# Substitutions in a nanobody against a bacterial DUF1287 domain-containing protein

The target was a bacterial DUF1287 domain-containing protein: MCGTASLTRQLQAQPILNMQPGDVLIRGGFPGHAVIVMDMAENAAGEKIYLLAQSYMPAQDIHILNNPNNKTMSPWYVLNNQDDIQTPEYFFTKEQLKTW

The starting nanobody, numbered sequentially along its chain, was: QVQLQESGGGLVQAGGSLRLSCAASGTISRIDWMGWYRQAPGKEREFVATINRLGFIAYADSVKGRFTISRDNAKNTVYLQMNSLKPEDTAVYYCAVRLRYGLRGVSTYDYWGQGTQVTVSS

The predicted pose of the binder on its target:
């Protein structure tokens, strides 16, 4: 397992509305945790949804994370800049999105 | 169980257009995502486009702006309008569906069609 503190120093801040597949949500500390944006989709109105997976190195144990706050859309998350992101085990703030 | 039938493939010159259709039948009430993958000879199957029951769409970068996916929920049919076709679009095109609350991650589909050949001549 790669430590999230080390990954945080290698990544760049990513505004939440610029999210793209491959971006990560990272909270540091020991044990730190990271989730990856696995996929995104968009409707005709320009609304975006995304999937999160547990980022585990090496990526042999990947689990798609249910969205506990939106049963209708689970496992998809609705992209917005108003809400923090609640996953089944961890809470992430919108400032915790990073890109490579 | 879900059965998928693709149609609309064929031979077309570069720059031409084709429209693929995929009709779903059987136990269709749980279908969430309907989409298209393609496989060229000697290559791995690759994602093309997908659309869910709520109208959310994703495209592969290689087809954005040229291909348009749409869906008729009343007919349980997904369409792929392919414009500005290039020889590299030559492949067998597979329809795929994912059920709501499917068994595996989002990159896996629960049912697949038998495929329809698209050949783009230069």
């Amino acid at each position: 397992m790669c430590g999230t503190a080390s990954l945080t120093r290698q990544l760049q801040a990513q505004p939440i509305l610029n999210m793209q597949p491959g971006d990560v949500l990272i909270r540091g500390g020991f044990p730190g945790h990271a989730v990856i944006v696995m996929d995104m989709a968009e409707n005709a109105a320009g609304e975006k949804i995304y999937l999160l997976a547990q980022s585990y190195m090496p990526a042999q144990d990947i689990h798609i994370l249910n969205n506990p706050n939106n049963k209708t859309m689970s496992p998809w998350y609705v992209l917005n800049n108003q809400d923090d992101i609640q996953t089944p085990e961890y809470f992430f703030t919108k400032e915790q999105l990073k890109t490579w | 169980q879900v059965q998928l039938q693709e149609s609309g493939g064929g031979l077309v010159q570069a720059g031409g257009s084709l429209r693929l259709s995929c009709a779903a039948s059987g136990t269709i009430s749980r279908i969430d995502w309907m989409g298209w993958y393609r496989q060229a000879p000697g290559k791995e199957r690759e994602f093309v486009a997908t659309i869910n029951r709520l109208g959310f769409i994703a495209y592969a970068d290689s087809v954005k702006g040229r291909f348009t996916i749409s869906r008729d929920n009343a007919k349980n049919t997904v369409y792929l309008q392919m414009n500005s076709l290039k020889p590299e679009d030559t492949a067998v095109y597979y329809c795929a569906v994912r059920l709501r609350y499917g068994l595996r991650g989002v990159s896996t589909y629960d049912y697949w069609g038998q495929g329809t050949q698209v050949t783009v001549s230069s």

All structures and binding outcomes here are predictions, with no experimental measurements behind them.

1. The G55D variant was predicted to bind about as well as the starting design. In the binder's CDR2 loop, glycine only grazed target E42 and N43, and aspartate did no more. The starting design was retained.

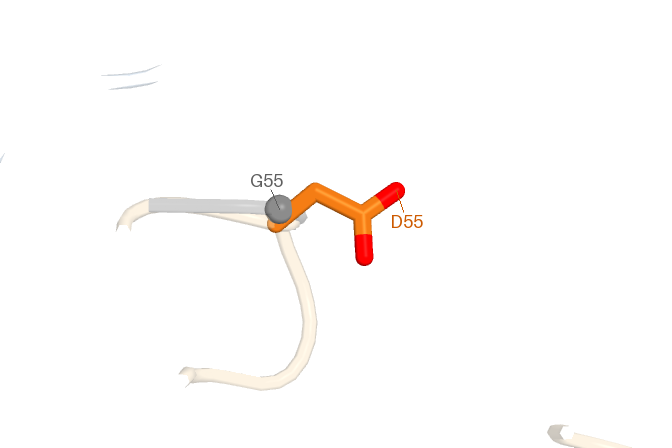
G55D, with the old residue gray and the new one orange; target residues, blue in close-ups, are too distant to be drawn here. These views use one predicted model apiece and draw its polar contacts as dashes; only those that persist from model to model count as bonds in the text.

2. With L54I, G55I, I57G and V106I together, the design was expected to come out behind the starting one. Binder L54 had rested against target M73, and I57 had shared a backbone hydrogen bond with target E42, while V106 in CDR3 had no lasting contact. The variant could not be placed reliably on the target. Moving a flexible glycine from position 55 to 57 may have unsettled CDR2, but no single substitution could be blamed. The set was dropped.

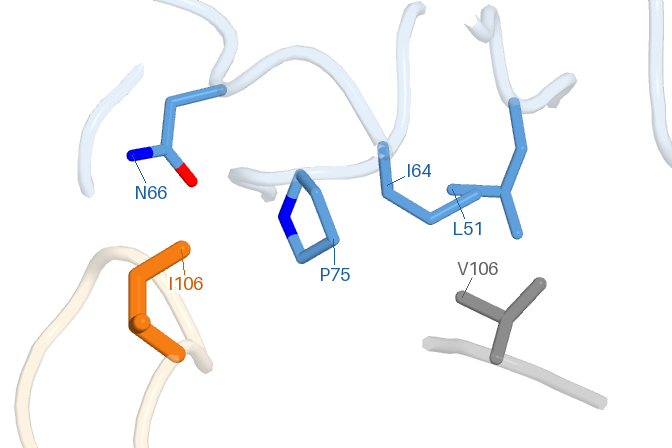
V106I, with the variant laid onto the earlier pose beside target L51, I64, N66 and P75.

3. The change was F56Y, and the predicted effect was a tighter hold on the target. The CDR2 phenylalanine had lain against target A41, E42, N43, E47, I49 and M73. Tyrosine preserved these contacts and added a hydrogen bond to E47. Its ring probably suited the nonpolar part of the patch while its hydroxyl served the acidic edge. F56Y was carried forward.

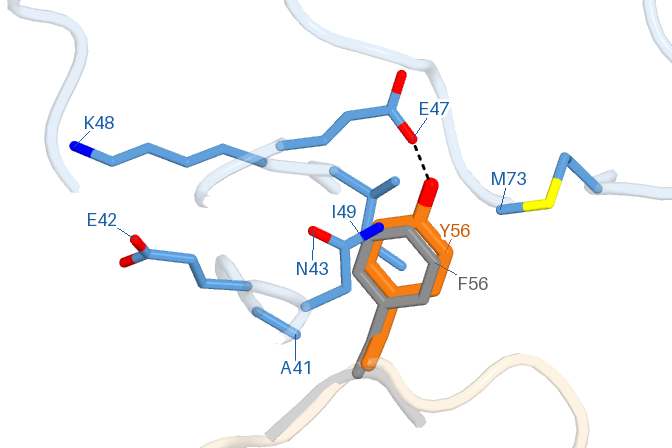
F56Y among target A41, E42, N43, E47, K48, I49 and M73.

4. For the variant with V106I and S107Y, computed affinity rose relative to the best design so far. Neither CDR3 position had touched the target consistently. Now I106 met target L51, a natural pairing of aliphatic side chains, and Y107 brushed target D39. Binder L103 also gained contact with target P75. The larger side chains may have helped CDR3 engage, although their shares could not be separated. Both were kept.

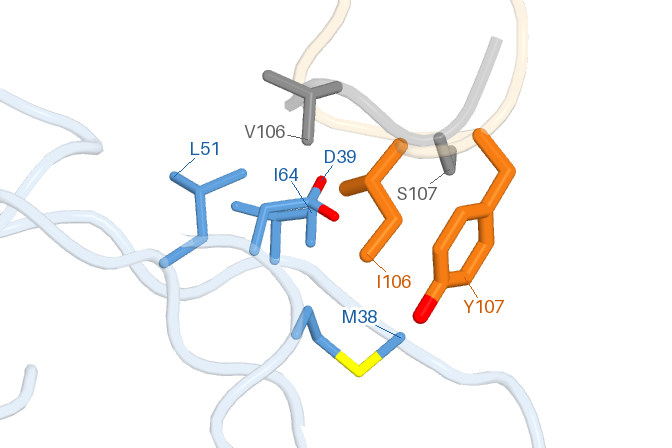
V106I and S107Y near target M38, D39, L51 and I64, with the old binder laid onto the new pose.

5. The I57M variant was modelled as a better binder than the best design so far. The backbone hydrogen bond to target E42 survived, and the longer, unbranched methionine also reached target N43. That addition apparently outweighed a lost contact between binder W33, in CDR1, and target I49. I57M was carried forward.

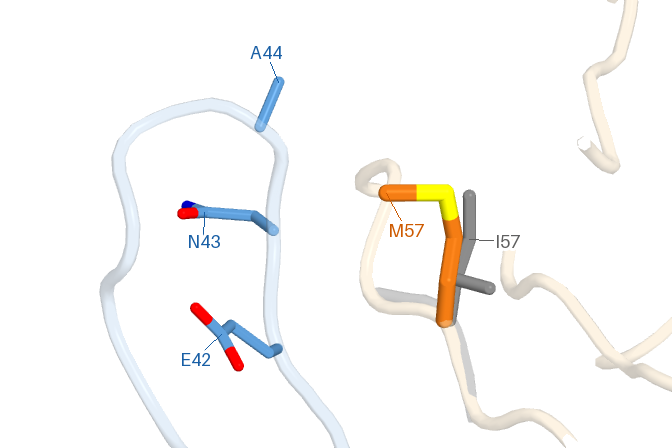
I57M beside target E42, N43 and A44.

6. The variant with L103I and G105T was predicted to bind far less avidly than the best design so far. In CDR3, L103 had nestled against target I64, N66 and P75, and G105 had skimmed target D39 and L51. The binder now sat differently, with I103 just reaching target A41 and E42 and T105 making no stable contact. Both new residues branch close to the backbone, which may have disfavored the loop's earlier shape. Neither was kept.

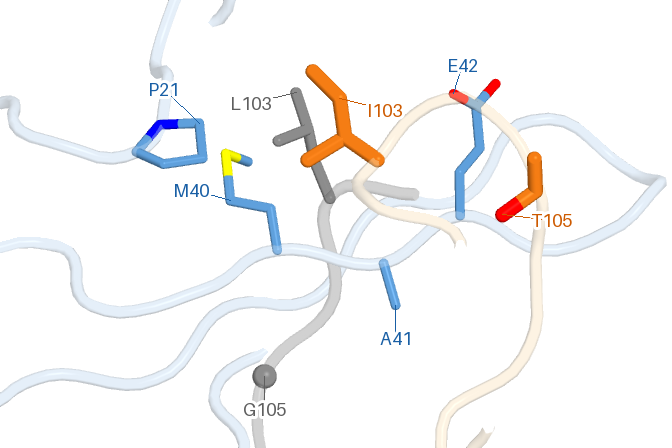
L103I and G105T with target P21, M40, A41 and E42, the old binder laid onto the new pose.

7. With S29D and A58K, the design was expected to come out level with the best design so far. Position 29 in CDR1 remained out of contact. In CDR2, alanine had only grazed target M40, whereas lysine lay along D39, M40 and A41 and formed a salt bridge with D39. Binder I106 gained contact with target L51 but lost a backbone hydrogen bond to D39, and binder L103 left target I64 and N66. Gains and losses may have cancelled, and the pair was not adopted.

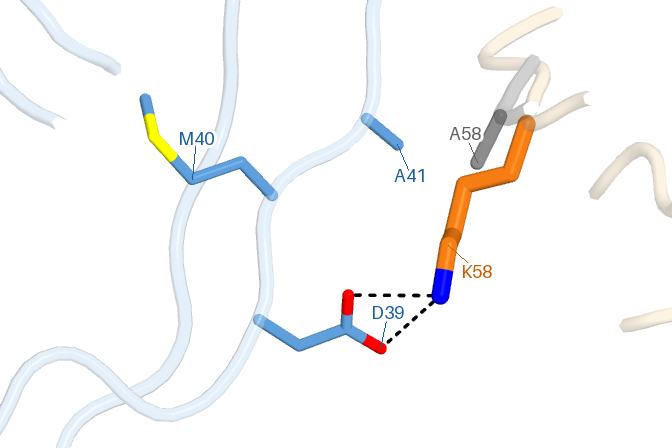
A58K beside target D39, M40 and A41.

8. The changes were L54F, A58K, G102S and G105S, and the modelled hold was tighter than that of the best design so far. Where leucine had touched target M73, the broader F54 ring covered T72 as well. K58 again formed a salt bridge with target D39 and lay against A41, while neither CDR3 serine made a lasting contact. Binder R53 gained a hydrogen bond to the backbone of target T72, and I106 reached target P75. Binder W33 traded target A41 for I49, and L103 lost target I64 and N66. Better coverage of the target's T72–P75 loop was a plausible cause, but no substitution was isolated. All four were carried forward.

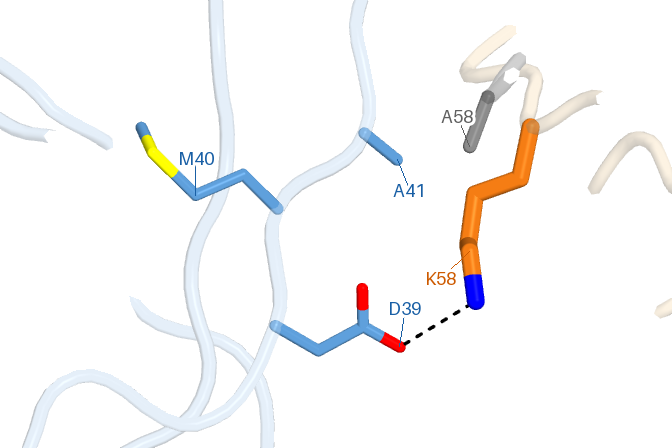
A58K in this design, with target D39, M40 and A41.

9. For the R98K variant, predicted affinity stayed level with the best design so far. Neither basic side chain at this CDR3 position engaged the target consistently, and R98 was retained.

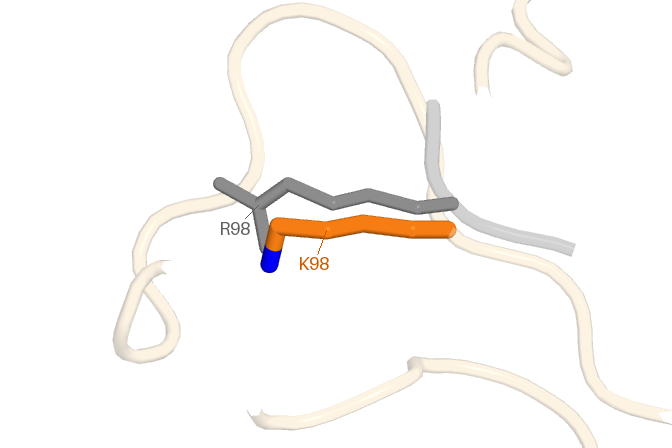
R98K, with no target residue near enough to draw.

10. The variant with N52D, R53E, F54W and Y56M was modelled as a far worse binder than the best design so far. The pose shifted. D52 brushed target I49 but no longer M73, and E53 lost the hydrogen bond to target T72, although W54 still covered T72 and M73. M56 gave up target E47, K48 and M73, including the hydrogen bond. Losing the tyrosine ring and adding negative charge near an acidic surface could both have contributed. The set was discarded.

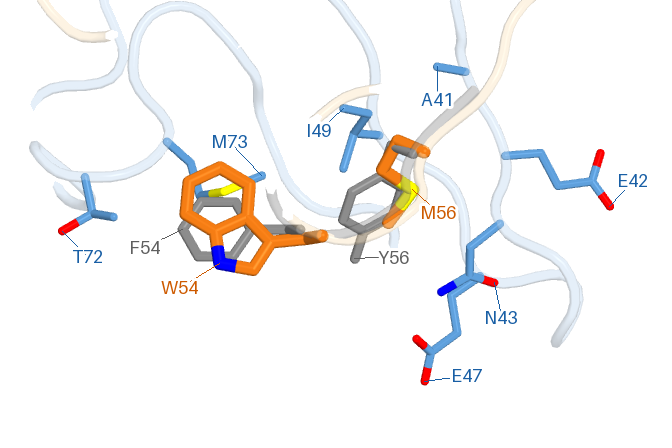
Y56M and F54W with target A41, E42, N43, E47, I49, T72 and M73.

11. The R30N variant was predicted to bind about as well as the best design so far. This CDR1 position had no stable target contact with either side chain, so its charge probably mattered little. R30 stayed.

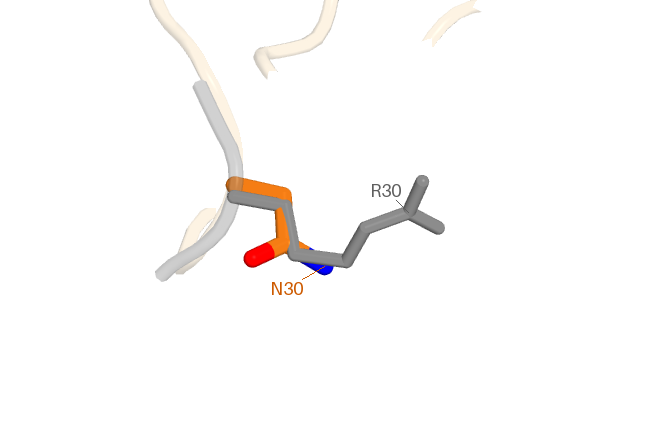
R30N, with the target too distant to be drawn.

12. With I28T and R30N together, the design was expected to finish level with the best design so far. Both CDR1 positions were outside the interface before and after, and neither substitution was kept.

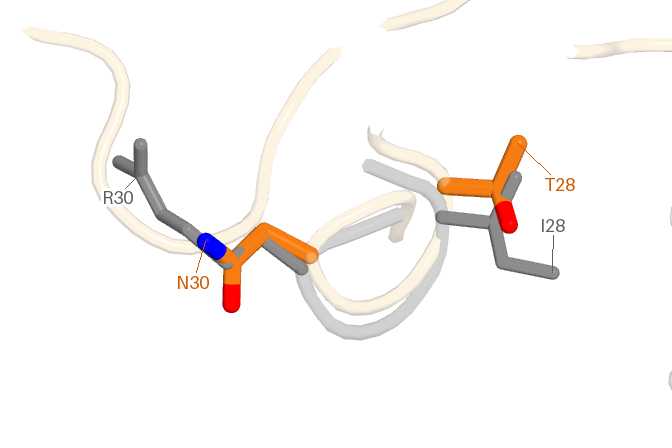
I28T and R30N, with no target residue close enough to show.

13. The change was I28T alone, and the computed hold was neither tighter nor looser. Threonine, like isoleucine, found no steady partner on the target. Together with designs 11 and 12, this suggested that I28T and R30N were each neutral, with no opposing effects hidden in the pair. I28 stayed.

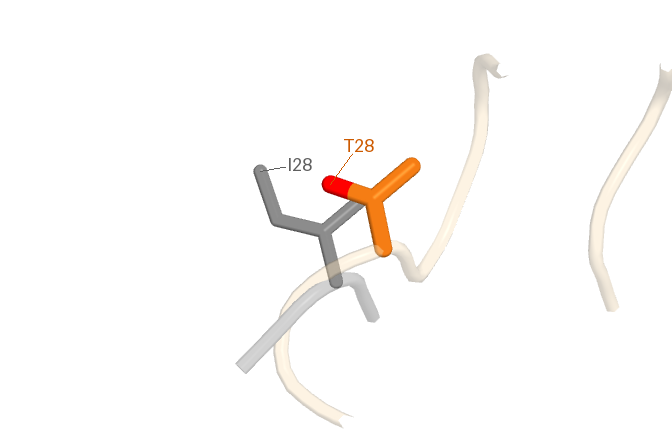
I28T, with no target residue within drawing distance.

14. For the Y56R variant, predicted affinity fell far below that of the best design so far. Tyrosine had spanned target A41 to N43, E47 to I49, and M73, but with arginine no reliable binding arrangement emerged. Nearby glutamates might seem to invite a positive charge, yet a flexible, charged chain apparently could not replace the ring. Y56 was retained.

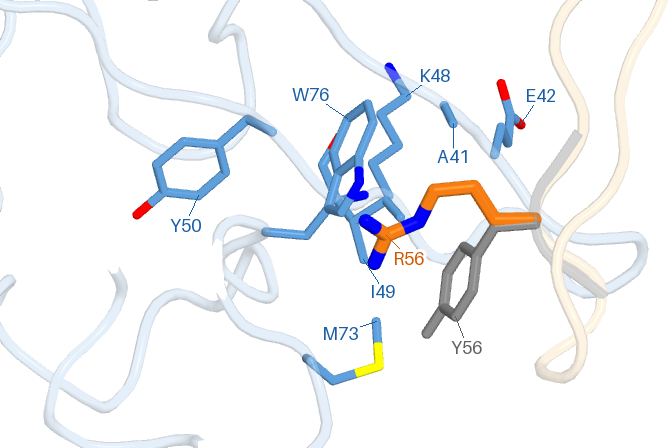
Y56R, with the variant laid onto the earlier pose among target A41, E42, K48, I49, Y50, M73 and W76.

15. The S29D variant was modelled as about as good a binder as the best design so far. As in design 7, neither residue at this CDR1 position made a lasting target contact. The substitution was not adopted.

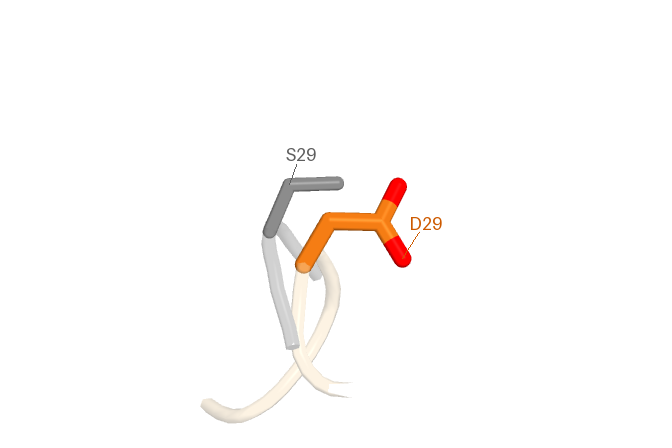
S29D, with no target residue near enough to appear.

16. The Y56S variant was predicted to bind far less avidly than the best design so far. Tyrosine had combined broad packing with a hydrogen bond to target E47, whereas the serine variant could not be positioned with confidence. Serine also carries a hydroxyl, but was probably too short to reach E47 or cover the patch. Y56 stayed.

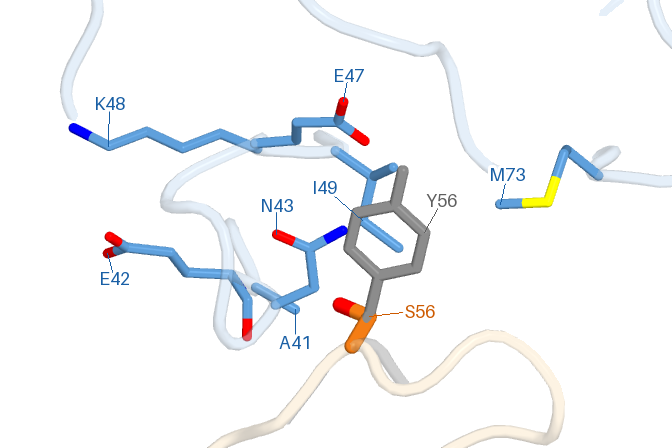
Y56S, with the variant laid onto the earlier pose among target A41, E42, N43, E47, K48, I49 and M73.

17. With F54Y and Y56W, the design was expected to come out behind the best design so far. Y54 still lay against target T72 and M73. W56 preserved most of tyrosine's contacts but lost target E47 and its hydrogen bond, and binder R53 no longer bonded to the backbone of target T72. Aromatic packing alone thus seemed insufficient, though either substitution could have contributed. Both were dropped.

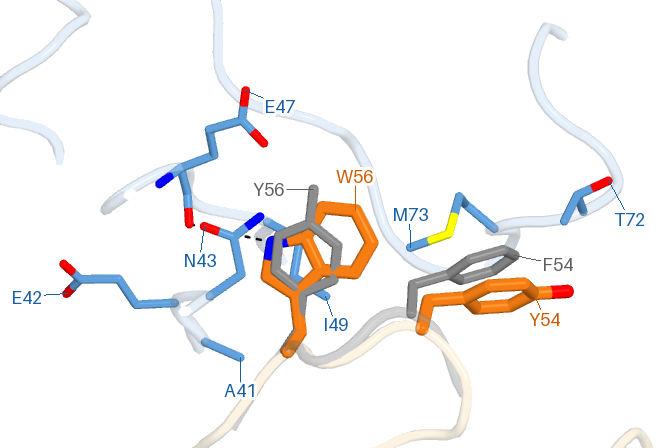
Y56W and F54Y with target A41, E42, N43, E47, I49, T72 and M73.

18. The changes were W33M, R53E, G55P and M57T, and the predicted hold was far looser than that of the best design so far. The pose shifted. W33 had leaned on target I49 and W76, but methionine only grazed W76. E53 lost the bond to target T72, and P55 merely brushed target N43. T57 kept the backbone pairing with target E42 and added a hydrogen bond to that backbone, but left N43. Lost packing, charge reversal and proline's rigidity were all possible causes. None of the four was kept.

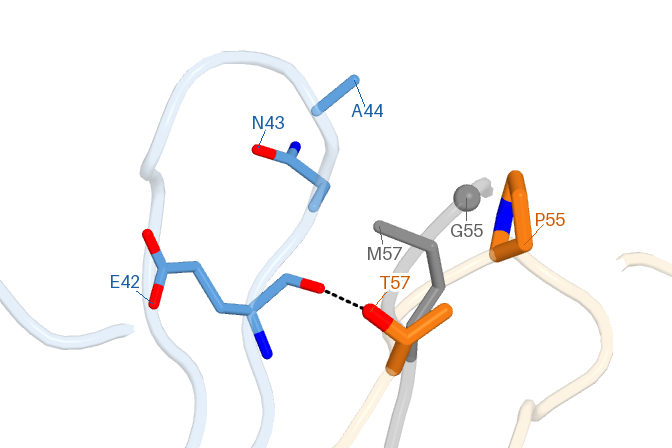
M57T and G55P beside target E42, N43 and A44.

The best design overall was design 8, carrying L54F, F56Y, I57M, A58K, G102S, G105S, V106I and S107Y. It was predicted to bind far better than the start, with a confidently modelled interface. Its sequence was: QVQLQESGGGLVQAGGSLRLSCAASGTISRIDWMGWYRQAPGKEREFVATINRFGYMKYADSVKGRFTISRDNAKNTVYLQMNSLKPEDTAVYYCAVRLRYSLRSIYTYDYWGQGTQVTVSS

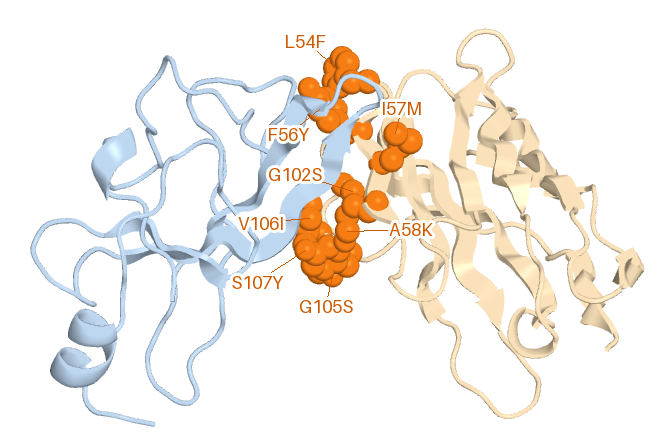
The whole final complex, with the target pale blue, the binder pale orange and side chains that differ from the start as orange spheres.

The predictions favored a binder whose CDR2 lay along the target's D39–N43 strand, with position 57 paired backbone to backbone with target E42. The clearest preference was tyrosine at binder position 56, supplying a ring for target A41, I49 and M73 and a hydroxyl for E47. Methionine at 57, reaching target N43, also helped on its own.

Other preferences were supported only in combination. They were aromatic W33 against target I49 and W76, the hydrogen bond donor R53 and aromatic F54 at target T72 and M73, and positive K58 opposite target D39. In CDR3, aliphatic I106 covered target L51, I64 and P75, while Y107 hydrogen-bonded to target D39.

The predictions disfavored every tested replacement of Y56, as well as combinations that made position 53 acidic, put isoleucine or proline at 55, or placed β-branched residues at 103 and 105. The substitutions tried at binder positions 28, 29, 30 and 98, outside the interface, made little predicted difference.